# Interface mutations in a minibinder against a dienelactone hydrolase domain-containing protein

A proline at the end of a long, largely polar loop marked the binding site on the target, a dienelactone hydrolase domain-containing protein. The starting design, a 67-residue minibinder with three helices and a C-terminal tail, placed aromatic rings against this proline. All structures and binding changes described here were computational predictions rather than experimental observations.

Target sequence: MRFTRDTVAALGITSILNSVTAQNLSYGADNFYRSNNVTLQPITFQNQYQMTIAGNLFTPDNLTSNAAPAIVVGHPMGAVKEQSANLYATKLAEQGFVALSFDHQFWGGSDGEPRNAVSPDLYAEGFSAAVDYLGMQSFVDRERIGAVGICGSGGFLISAAKIDTRLKAIATASMYNMGTLNRNGLQHSQDVQQRMQIIDQASQQRWTELDVGEVQYTGGTANTYSPNLPPVQREFYDFYRTSRGEYTPAGSTVNITTHPTFSSNVKFMNFYPFNDIETISPRPLLFISGDIAHSREFSEDAYQRAAEPKELLWVSGAGHVDLYDRVDMIPFNRLIHFFRTNLAANQIANTNETVHGIQTASLRGG

Starting binder sequence: MSLLEQLEDLLEKMYKSLSNPDKFDKYFDEFFEVLEQIDEDDEDAQELYKQMKKIWNLAYPGFGFDQ

Here is the predicted structure of the unmutated complex.
């Protein structure tokens, strides 16, 4: 018998079943969904470093409030706003929220060079810059802004929420902790020796790129299909390299999409979004994960560390990428309920009144 | 060049292509084309397969080839 990665898959039996299952999964793989009831307006805004961020503002066509609640939506790491984030923003806007998707700095239409560079601090800053923009809009109630982060943006959002109290309700879907992933690997598959080898390669790459004068890339999603791709890579391939989710931003090329720069990717190893996650309390947290997702461990870890109020919501039978675009699997009703409940004007107003009255009176005694 | 020597050569090419996804993915696929010609009980090929997985983990950090 010859070496194969998967003898059954190599015989095509699994591929035939997967193809039929994929066609029968017309559950609404619908990443590029457009609503007849929502206006999409391309926008730009600036972060605190004067970098221009490209976004999309989604408003209900029948907006009946001149002070609506708003939701910021962050795209998966290695993606752009046209991949999963626009779908989430559209679905939220259909339910009366003002929604905003944006490209992280260095990605898509947002500023930053080299393209596809990793900066977890700037990715978190992008959420705060989106809140800045929304809070200046006359049709948004700036006291009622929440956010949802998809995949890597779950960690970036948590990082932002720890230092920005204007994010009043925080949700994640298929979250990655990109720091833990890059240090320890999935299910602790990466030991310290492998970690140090990755660090050394990236360190030497800094000199190599100066010598050759060319930016180089790592990670992300394989550019070419292979029957030998690991299951995690095949799952990403089936979204990023197919009509399900393929998107090439202006000024980029198809073979560079998804790939961070080689020398910057190690910056995730200094990223610890779950340190001090309990300080987000009493702002509510919702972690949404598929129960068969390869990333489920990050939502479990965040849930354990977070303080109340918190919820971990399992989507039965869902994988990691299923929650990017499968409209029948993404629990939009639960996500909408979470935001409606926690961004209600009555709850926010009562909390603010209690804090101010007590502290000022006590301190004047001296 | 023997099949085992072809695998060793492809491992070197993969390692030298860590920063070039298109080249890396090409050599990765060629590695399996050669590996499929070798008996799965060959202990030297098993060792080269383990080395291939370590190199793949350098090109796609964090995911783990086997998960």
């Amino acid at each position: 018998m010859r070496f194969t990665r998967d003898t059954v898959a190599a015989l095509g039996i699994t591929s035939i079943l997967n193809s039929v299952t994929a066609q029968n999964l017309s559950y609404g793989a619908d990443n590029f969904y457009r609503s007849n009831n929502v206006t999409l307006q391309p926008i730009t805004f600036q972060n605190q470093y004067q970098m221009t961020i490209a976004g999309n503002l989604f408003t209900p066509d029948n907006l009946t409030s001149n002070a609506a609640p708003a939701i910021v939506v962050g795209h998966p790491m290695g993606a752009v706003k046209e991949q999963s984030a626009n779908l989430y923003a559209t679905k939220l806007a259909e339910q009366g929220f003002v929604a905003l998707s944006f490209d992280h700095q260095f990605w898509g239409g947002s500023d930053g060079e080299p393209r596809n560079a990793v900066s977890p601090d700037l990715y978190a800053e992008g959420f705060s810059a989106a809140v800045d923009y929304l809070g200046m809009q006359s049709f948004v109630d700036r006291e009622r802004i929440g956010a949802v982060g998809i995949c890597g943006s779950g960690g970036f959002l948590i990082s932002a929420a720890k230092i920005d109290t204007r994010l009043k309700a925080i949700a994640t879907a298929s979250m990655y902790n990109m720091g833990t992933l890059n240090r320890n690997g999935l299910q602790h598959s990466q030991d310290v020796q492998q970690r140090m080898q990755i660090i050394d390669q990236a360190s030497q790459q800094r000199w190599t790129e100066l010598d050759v004068g060319e930016v180089q890339y790592t990670g992300g999603t394989a550019n070419t299909y292979s029957p030998n791709l690991p299951p995690v890579q095949r799952e990403f391939y089936d979204f990023y390299r197919t009509s399900r989710g393929e998107y090439t931003p202006a000024g980029s090329t198809v073979n560079i999409t998804t790939h961070p720069t080689f020398s910057s990717n190690v910056k995730f190893m200094n990223f610890y979004p779950f340190n001090d996650i309990e300080t987000i309390s009493p702002r509510p947290l919702l972690f949404i994960s598929g129960d068969i997702a390869h990333s489920r461990e990050f939502s479990e870890d965040a849930y354990q560390r977070a303080a109340e109020p918190k919820e971990l919501l399992w989507v039965s039978g869902a994988g990691h990428v299923d929650l990017y675009d499968r409209v029948d699997m993404i629990p939009f009703n639960r996500l909408i309920h979470f935001f409606r409940t926690n961004l209600a004007a009555n709850q926010i107003a009562n909390t603010n009144e209690t804090v101010h009255g007590i502290q000022t009176a006590s301190l004047r005694g001296g | 060049m023997s099949l085992l020597e072809q695998l060793e050569d492809l491992l070197e090419k993969m390692y030298k292509s860590l920063s070039n996804p298109d080249k890396f993915d090409k050599y990765f696929d060629e590695f399996f084309e050669v590996l499929e010609q070798i008996d799965e009980d060959d202990e030297d090929a098993q060792e080269l397969y383990k080395q291939m997985k370590k190199i793949w983990n350098l090109a796609y950090p964090g995911f783990g080839f086997d998960q």

Each trial modified the running best, initially the starting design, and mutations were carried forward only where stated.

## The first binder loop and helix 2

In trial 1, introducing S19->T/F28->M left the predicted affinity about unchanged. In the binder's first loop, threonine kept serine's hydrogen bond to target Q216 but lost the backbone pairing with target Y217. On helix 2, methionine lay against target N228 as phenylalanine had, suggesting that a flexible nonpolar chain could stand in for the ring.

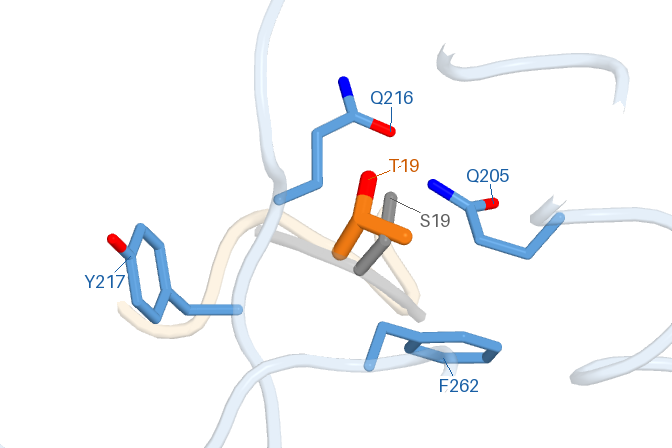
Binder S19->T near target Q216, Y217 and F262, with the old side chain gray, the new one orange and target residues blue. In every panel, a dashed line is a polar contact in that particular model; the text counts only contacts that most of the models share.

Carrying F28->D/A45->G in trial 2, the modelled complex appeared far less stable than the running best. Binder position 28 traded packing against target N228 for a salt bridge to target R5, while glycine in helix 3 hardly reached target F3. Both the loss of nonpolar surface and glycine's low helix propensity may have contributed.

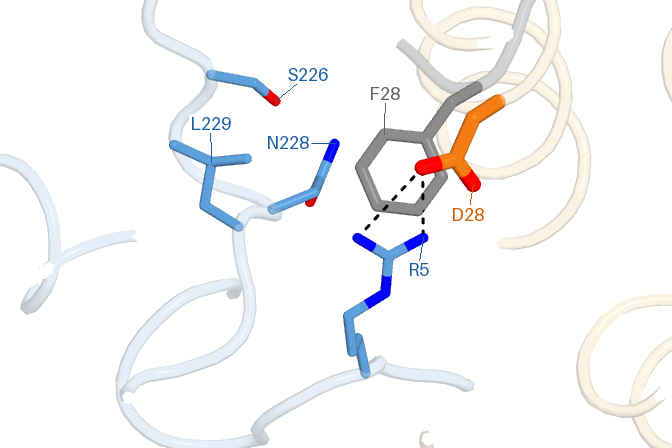
Binder F28->D with target R5, S226, N228 and L229.

When edited by S19->G/F65->Y in trial 3, the binder was predicted to bind more strongly and became the running best. Glycine gave up contacts with target Q216 and F262 but preserved the backbone pairing with Y217. In the tail, tyrosine still rested on the target proline, P230, and added a hydrogen bond to the backbone of target N228. That bond was a plausible benefit, although neither mutation was tested alone.

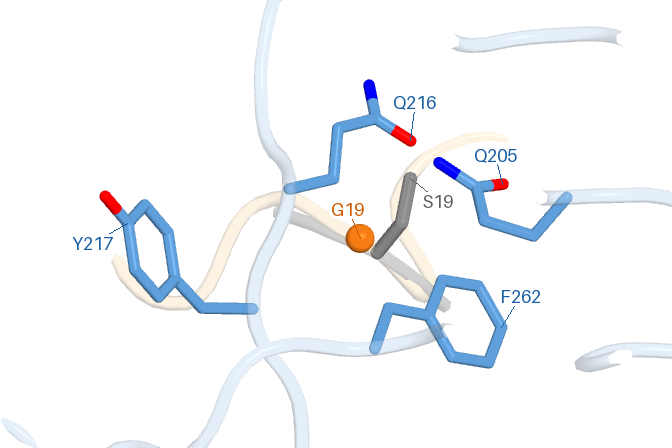
Binder S19->G with target Q216, Y217 and F262.

## The binder tail and target P230

In trial 4, introducing E40->Q/Y65->R sharply lowered the predicted affinity. Binder loop residue 40 shifted from target R2 to M1 while staying against F3. Arginine only grazed target P230 and lacked tyrosine's bond to N228, suggesting that a flexible, charged chain was a poor substitute for a flat ring against proline.

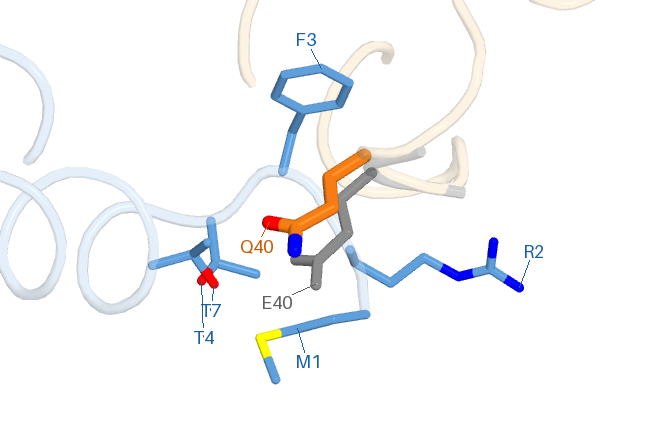
Binder E40->Q with target M1, R2 and F3.

With Y65->A/Q67->D in trial 5, the computed complex appeared much less stable than the running best. Alanine lost the bond to target N228 and was too short to cover P230. The binder's terminal residue also lost its packing against target L186 and its backbone pairing with V232, so either mutation could have loosened the tail.

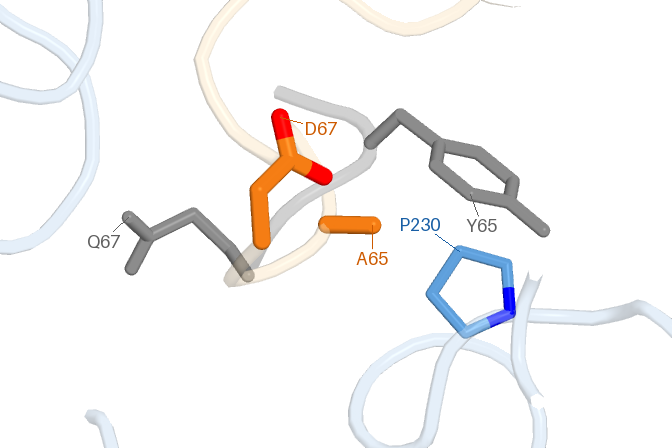
Binder Y65->A/Q67->D with target P230, the old binder overlaid on the new pose.

After Y15->L/Y65->G in trial 6, the binder was expected to bind far less strongly. Leucine in helix 1 could not replace tyrosine's hydrogen bond to target Q201, and glycine left target N228 and P230, merely brushing S189. Removal of the ring at binder position 65 had again accompanied a large loss.

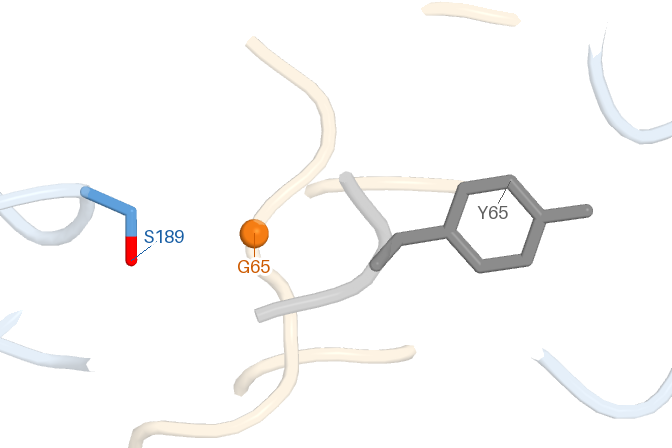
Binder Y65->G with target S189, the old binder overlaid on the new pose.

## Helix 2 and the tail along the target loops

In trial 7, introducing F28->Y/F32->E greatly reduced the predicted affinity. Both helix 2 positions still touched target N228, and tyrosine added a hydrogen bond to its backbone. However, the binder shifted, breaking the bonds from its D22 to target N255 and from its D25 to the target backbone at N223 and T224. A more polar helix face apparently suited this loop poorly.

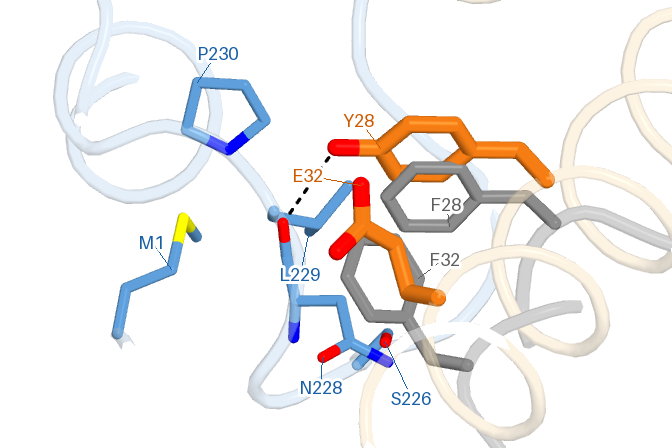
Binder F28->Y/F32->E with target S226, N228, L229 and P230.

Carrying D29->I/G64->Q in trial 8, the modelled complex appeared more stable, and this design became the running best. On helix 2, isoleucine replaced a hydrogen bond to target S226 with packing against T224. In the tail, where glycine had made no lasting contact, glutamine met target S189 and hydrogen-bonded to Q194. Binder F28 also reached target L229, and binder Q67 gained bonds to target L186 and S189, so either region could have supplied the gain.

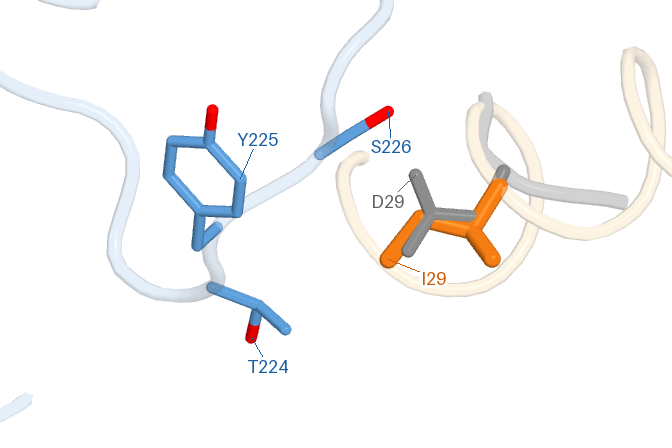
Binder D29->I with target T224, Y225 and S226.

When edited by F63->A/Y65->H in trial 9, the binder was predicted to bind much more weakly. Histidine preserved tyrosine's contacts with target N228 and P230. Alanine, however, vacated the hydrophobic patch of target Y176, L181, L186 and V232, and the pose moved. The loss of binder F63 was therefore the likelier cause.

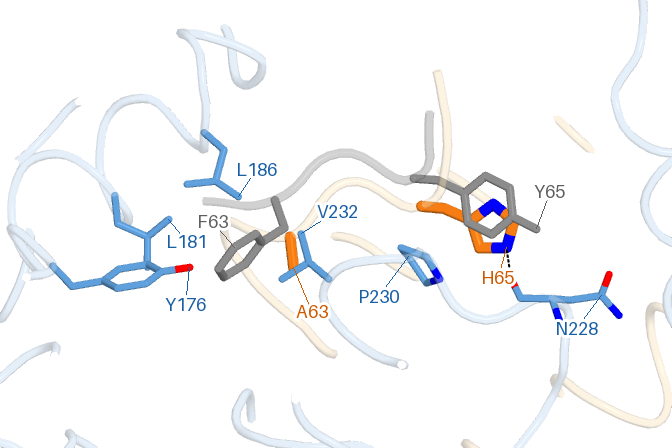
Binder F63->A/Y65->H with target Y176, L181, L186, N228, P230 and V232.

In trial 10, introducing Y60->L/Y65->F lowered the computed affinity. Just beyond helix 3, leucine retained tyrosine's packing against target G219 and Q233 and added G220. Phenylalanine stayed on target P230 but could not bond to N228. The cost may have come from that missing bond or from the altered shape at binder position 60.

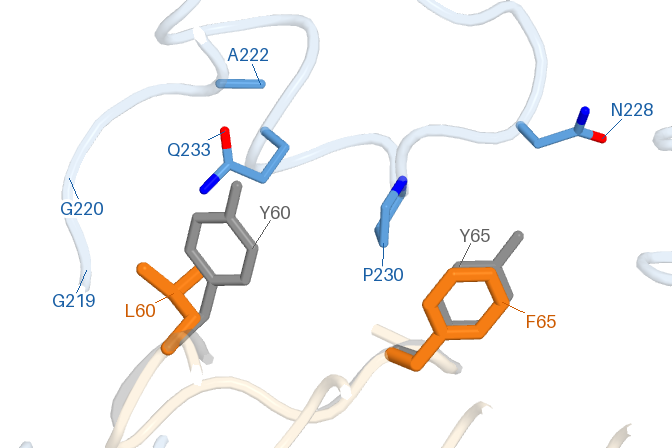
Binder Y60->L/Y65->F with target G219, G220, N228, P230 and Q233.

With D25->Q/F28->L in trial 11, the predicted complex appeared less stable than the running best. Glutamine kept aspartate's bond to the target backbone at T224 but not at N223. Leucine lost phenylalanine's hold on target S226, N228 and L229. Given the earlier tolerance of methionine, binder position 28 seemed to need reach as well as hydrophobicity.

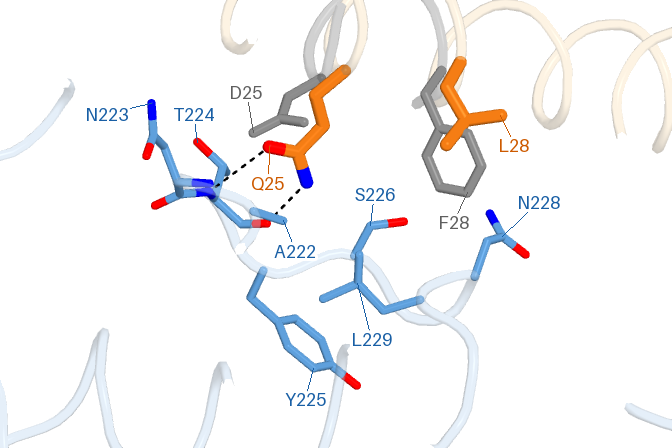
Binder D25->Q/F28->L with target N223, T224, S226, N228 and L229.

After P21->N/F28->Q in trial 12, the binder was expected to bind far less strongly. At the start of helix 2, asparagine kept proline's contact with target H259 but lost Y217. Glutamine retained only a glancing contact with target L229, and binder D25 detached from target T224. Polar replacements plausibly weakened packing at both sites.

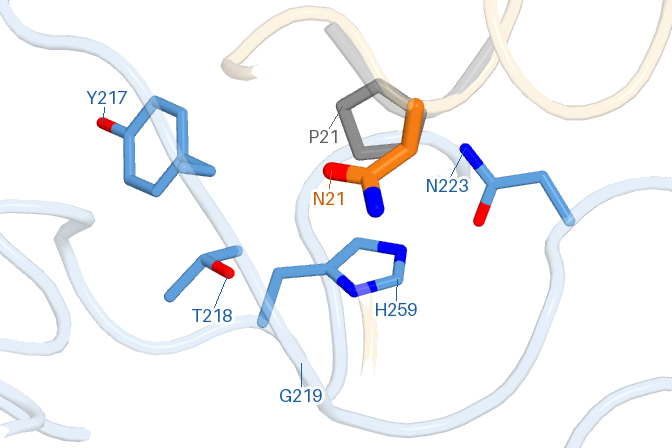
Binder P21->N with target Y217 and H259.

## Polar contacts and the neighboring hydrophobic patch

In trial 13, introducing Q64->S/Y65->F roughly preserved the predicted affinity. The tail lost its hydrogen bonds to target Q194 and N228 while keeping a ring on P230. Neither bond seemed essential, although new contacts near the target's N-terminus may have compensated. This pointed tentatively to Y60->L as the liability in trial 10.

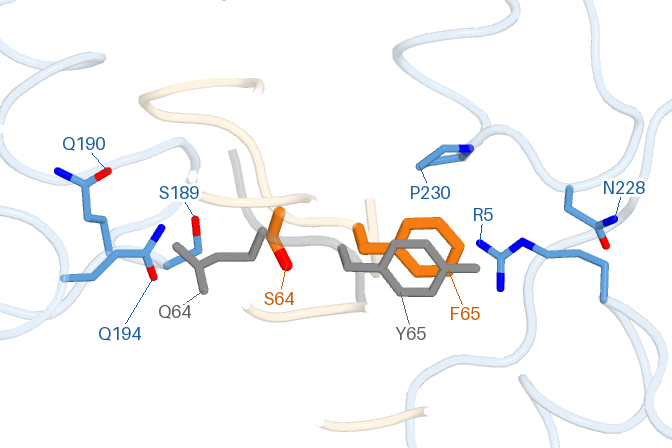
Binder Q64->S/Y65->F with target S189, Q194, N228 and P230.

Carrying G19->S/N57->A in trial 14, the modelled complex appeared about as stable as the running best. Serine restored packing against target Q216 and F262 and kept the backbone pairing with Y217. On helix 3, position 57 scarcely reached target Q194 before or after. Neither side chain seemed decisive, which, together with trial 13, left the gain in trial 3 without a clear explanation.

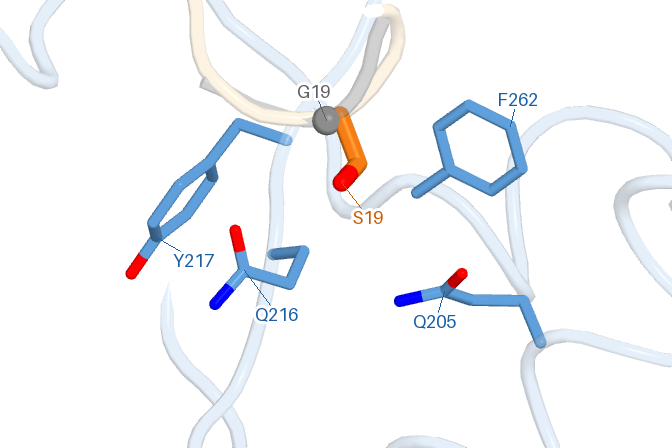
Binder G19->S with target Q216, Y217 and F262.

When edited by D25->E/Q64->G in trial 15, the binder was predicted to bind less strongly. Glutamate kept the bonds to the target backbone at N223 and T224 and added another to T224, so its own contacts did not explain the decline. Glycine lost target S189 and Q194, and binder G62 lost its backbone pairing with target L186. Because serine had been tolerated at position 64, added tail flexibility was a possible cause.

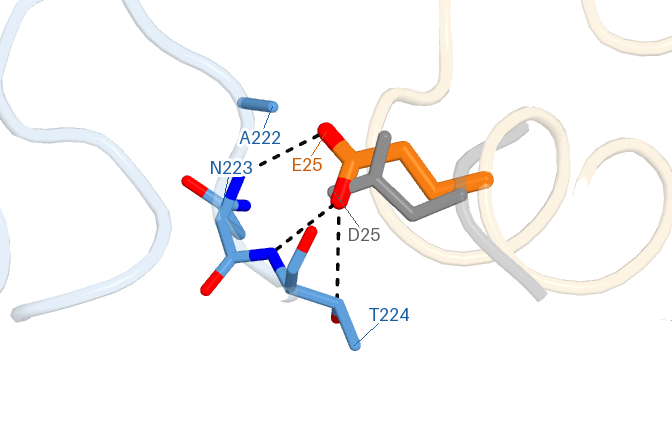
Binder D25->E with target A222, N223 and T224.

In trial 16, introducing F28->D/F63->N sharply lowered the predicted affinity. Aspartate lost nearly all of the ring's packing against target S226, N228 and L229. Asparagine left the hydrophobic patch and hydrogen-bonded to target S189 and Q194 instead. These polar contacts apparently could not make up for the lost aromatic packing.

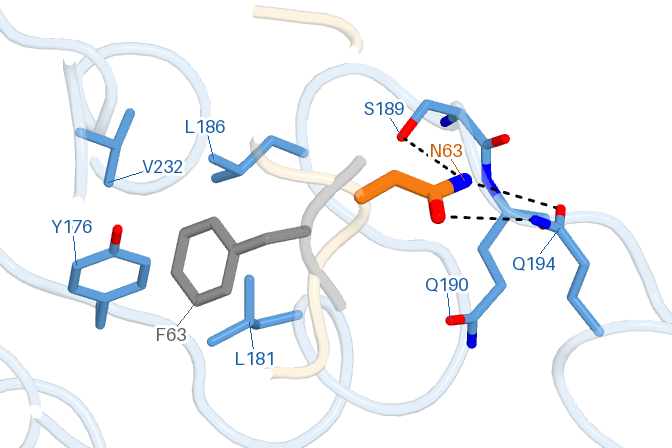
Binder F63->N with target Y176, L181, L186, S189, Q194 and V232.

## The whole interface

The best design overall came from trial 8. It carried S19->G/D29->I/G64->Q/F65->Y, had a confidently modelled interface, and was predicted to bind far better than the starting design.

Final binder sequence: MSLLEQLEDLLEKMYKSLGNPDKFDKYFIEFFEVLEQIDEDDEDAQELYKQMKKIWNLAYPGFQYDQ

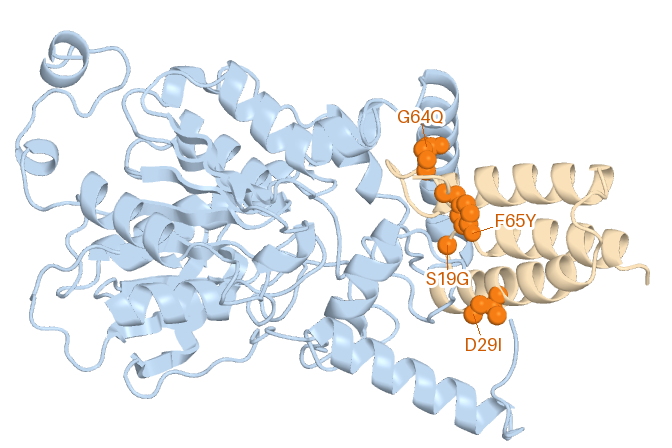
The final complex, with the target pale blue, the binder pale orange and side chains that differ from the start as orange spheres.

Because mutations came in pairs, preferences at single positions remained inferences. The predictions chiefly favored large side chains at three binder sites: phenylalanine at 63 against target Y176, L181, L186 and V232; tyrosine or phenylalanine at 65 against target P230; and phenylalanine, or possibly methionine, at 28 beside target N228.

Around these anchors, they favored binder P21 against target Y217 and H259, D25 bonded to the target loop backbone, and I29 against target T224, along with retention of binder F32 and Y60. Binder position 19 accepted glycine, serine or threonine, and position 64 fared better in designs with glutamine or serine than with glycine. The predictions disfavored small or charged residues at 65, short or polar residues at 28 and 63, and the exchange of aromatic packing for new hydrogen bonds or a salt bridge.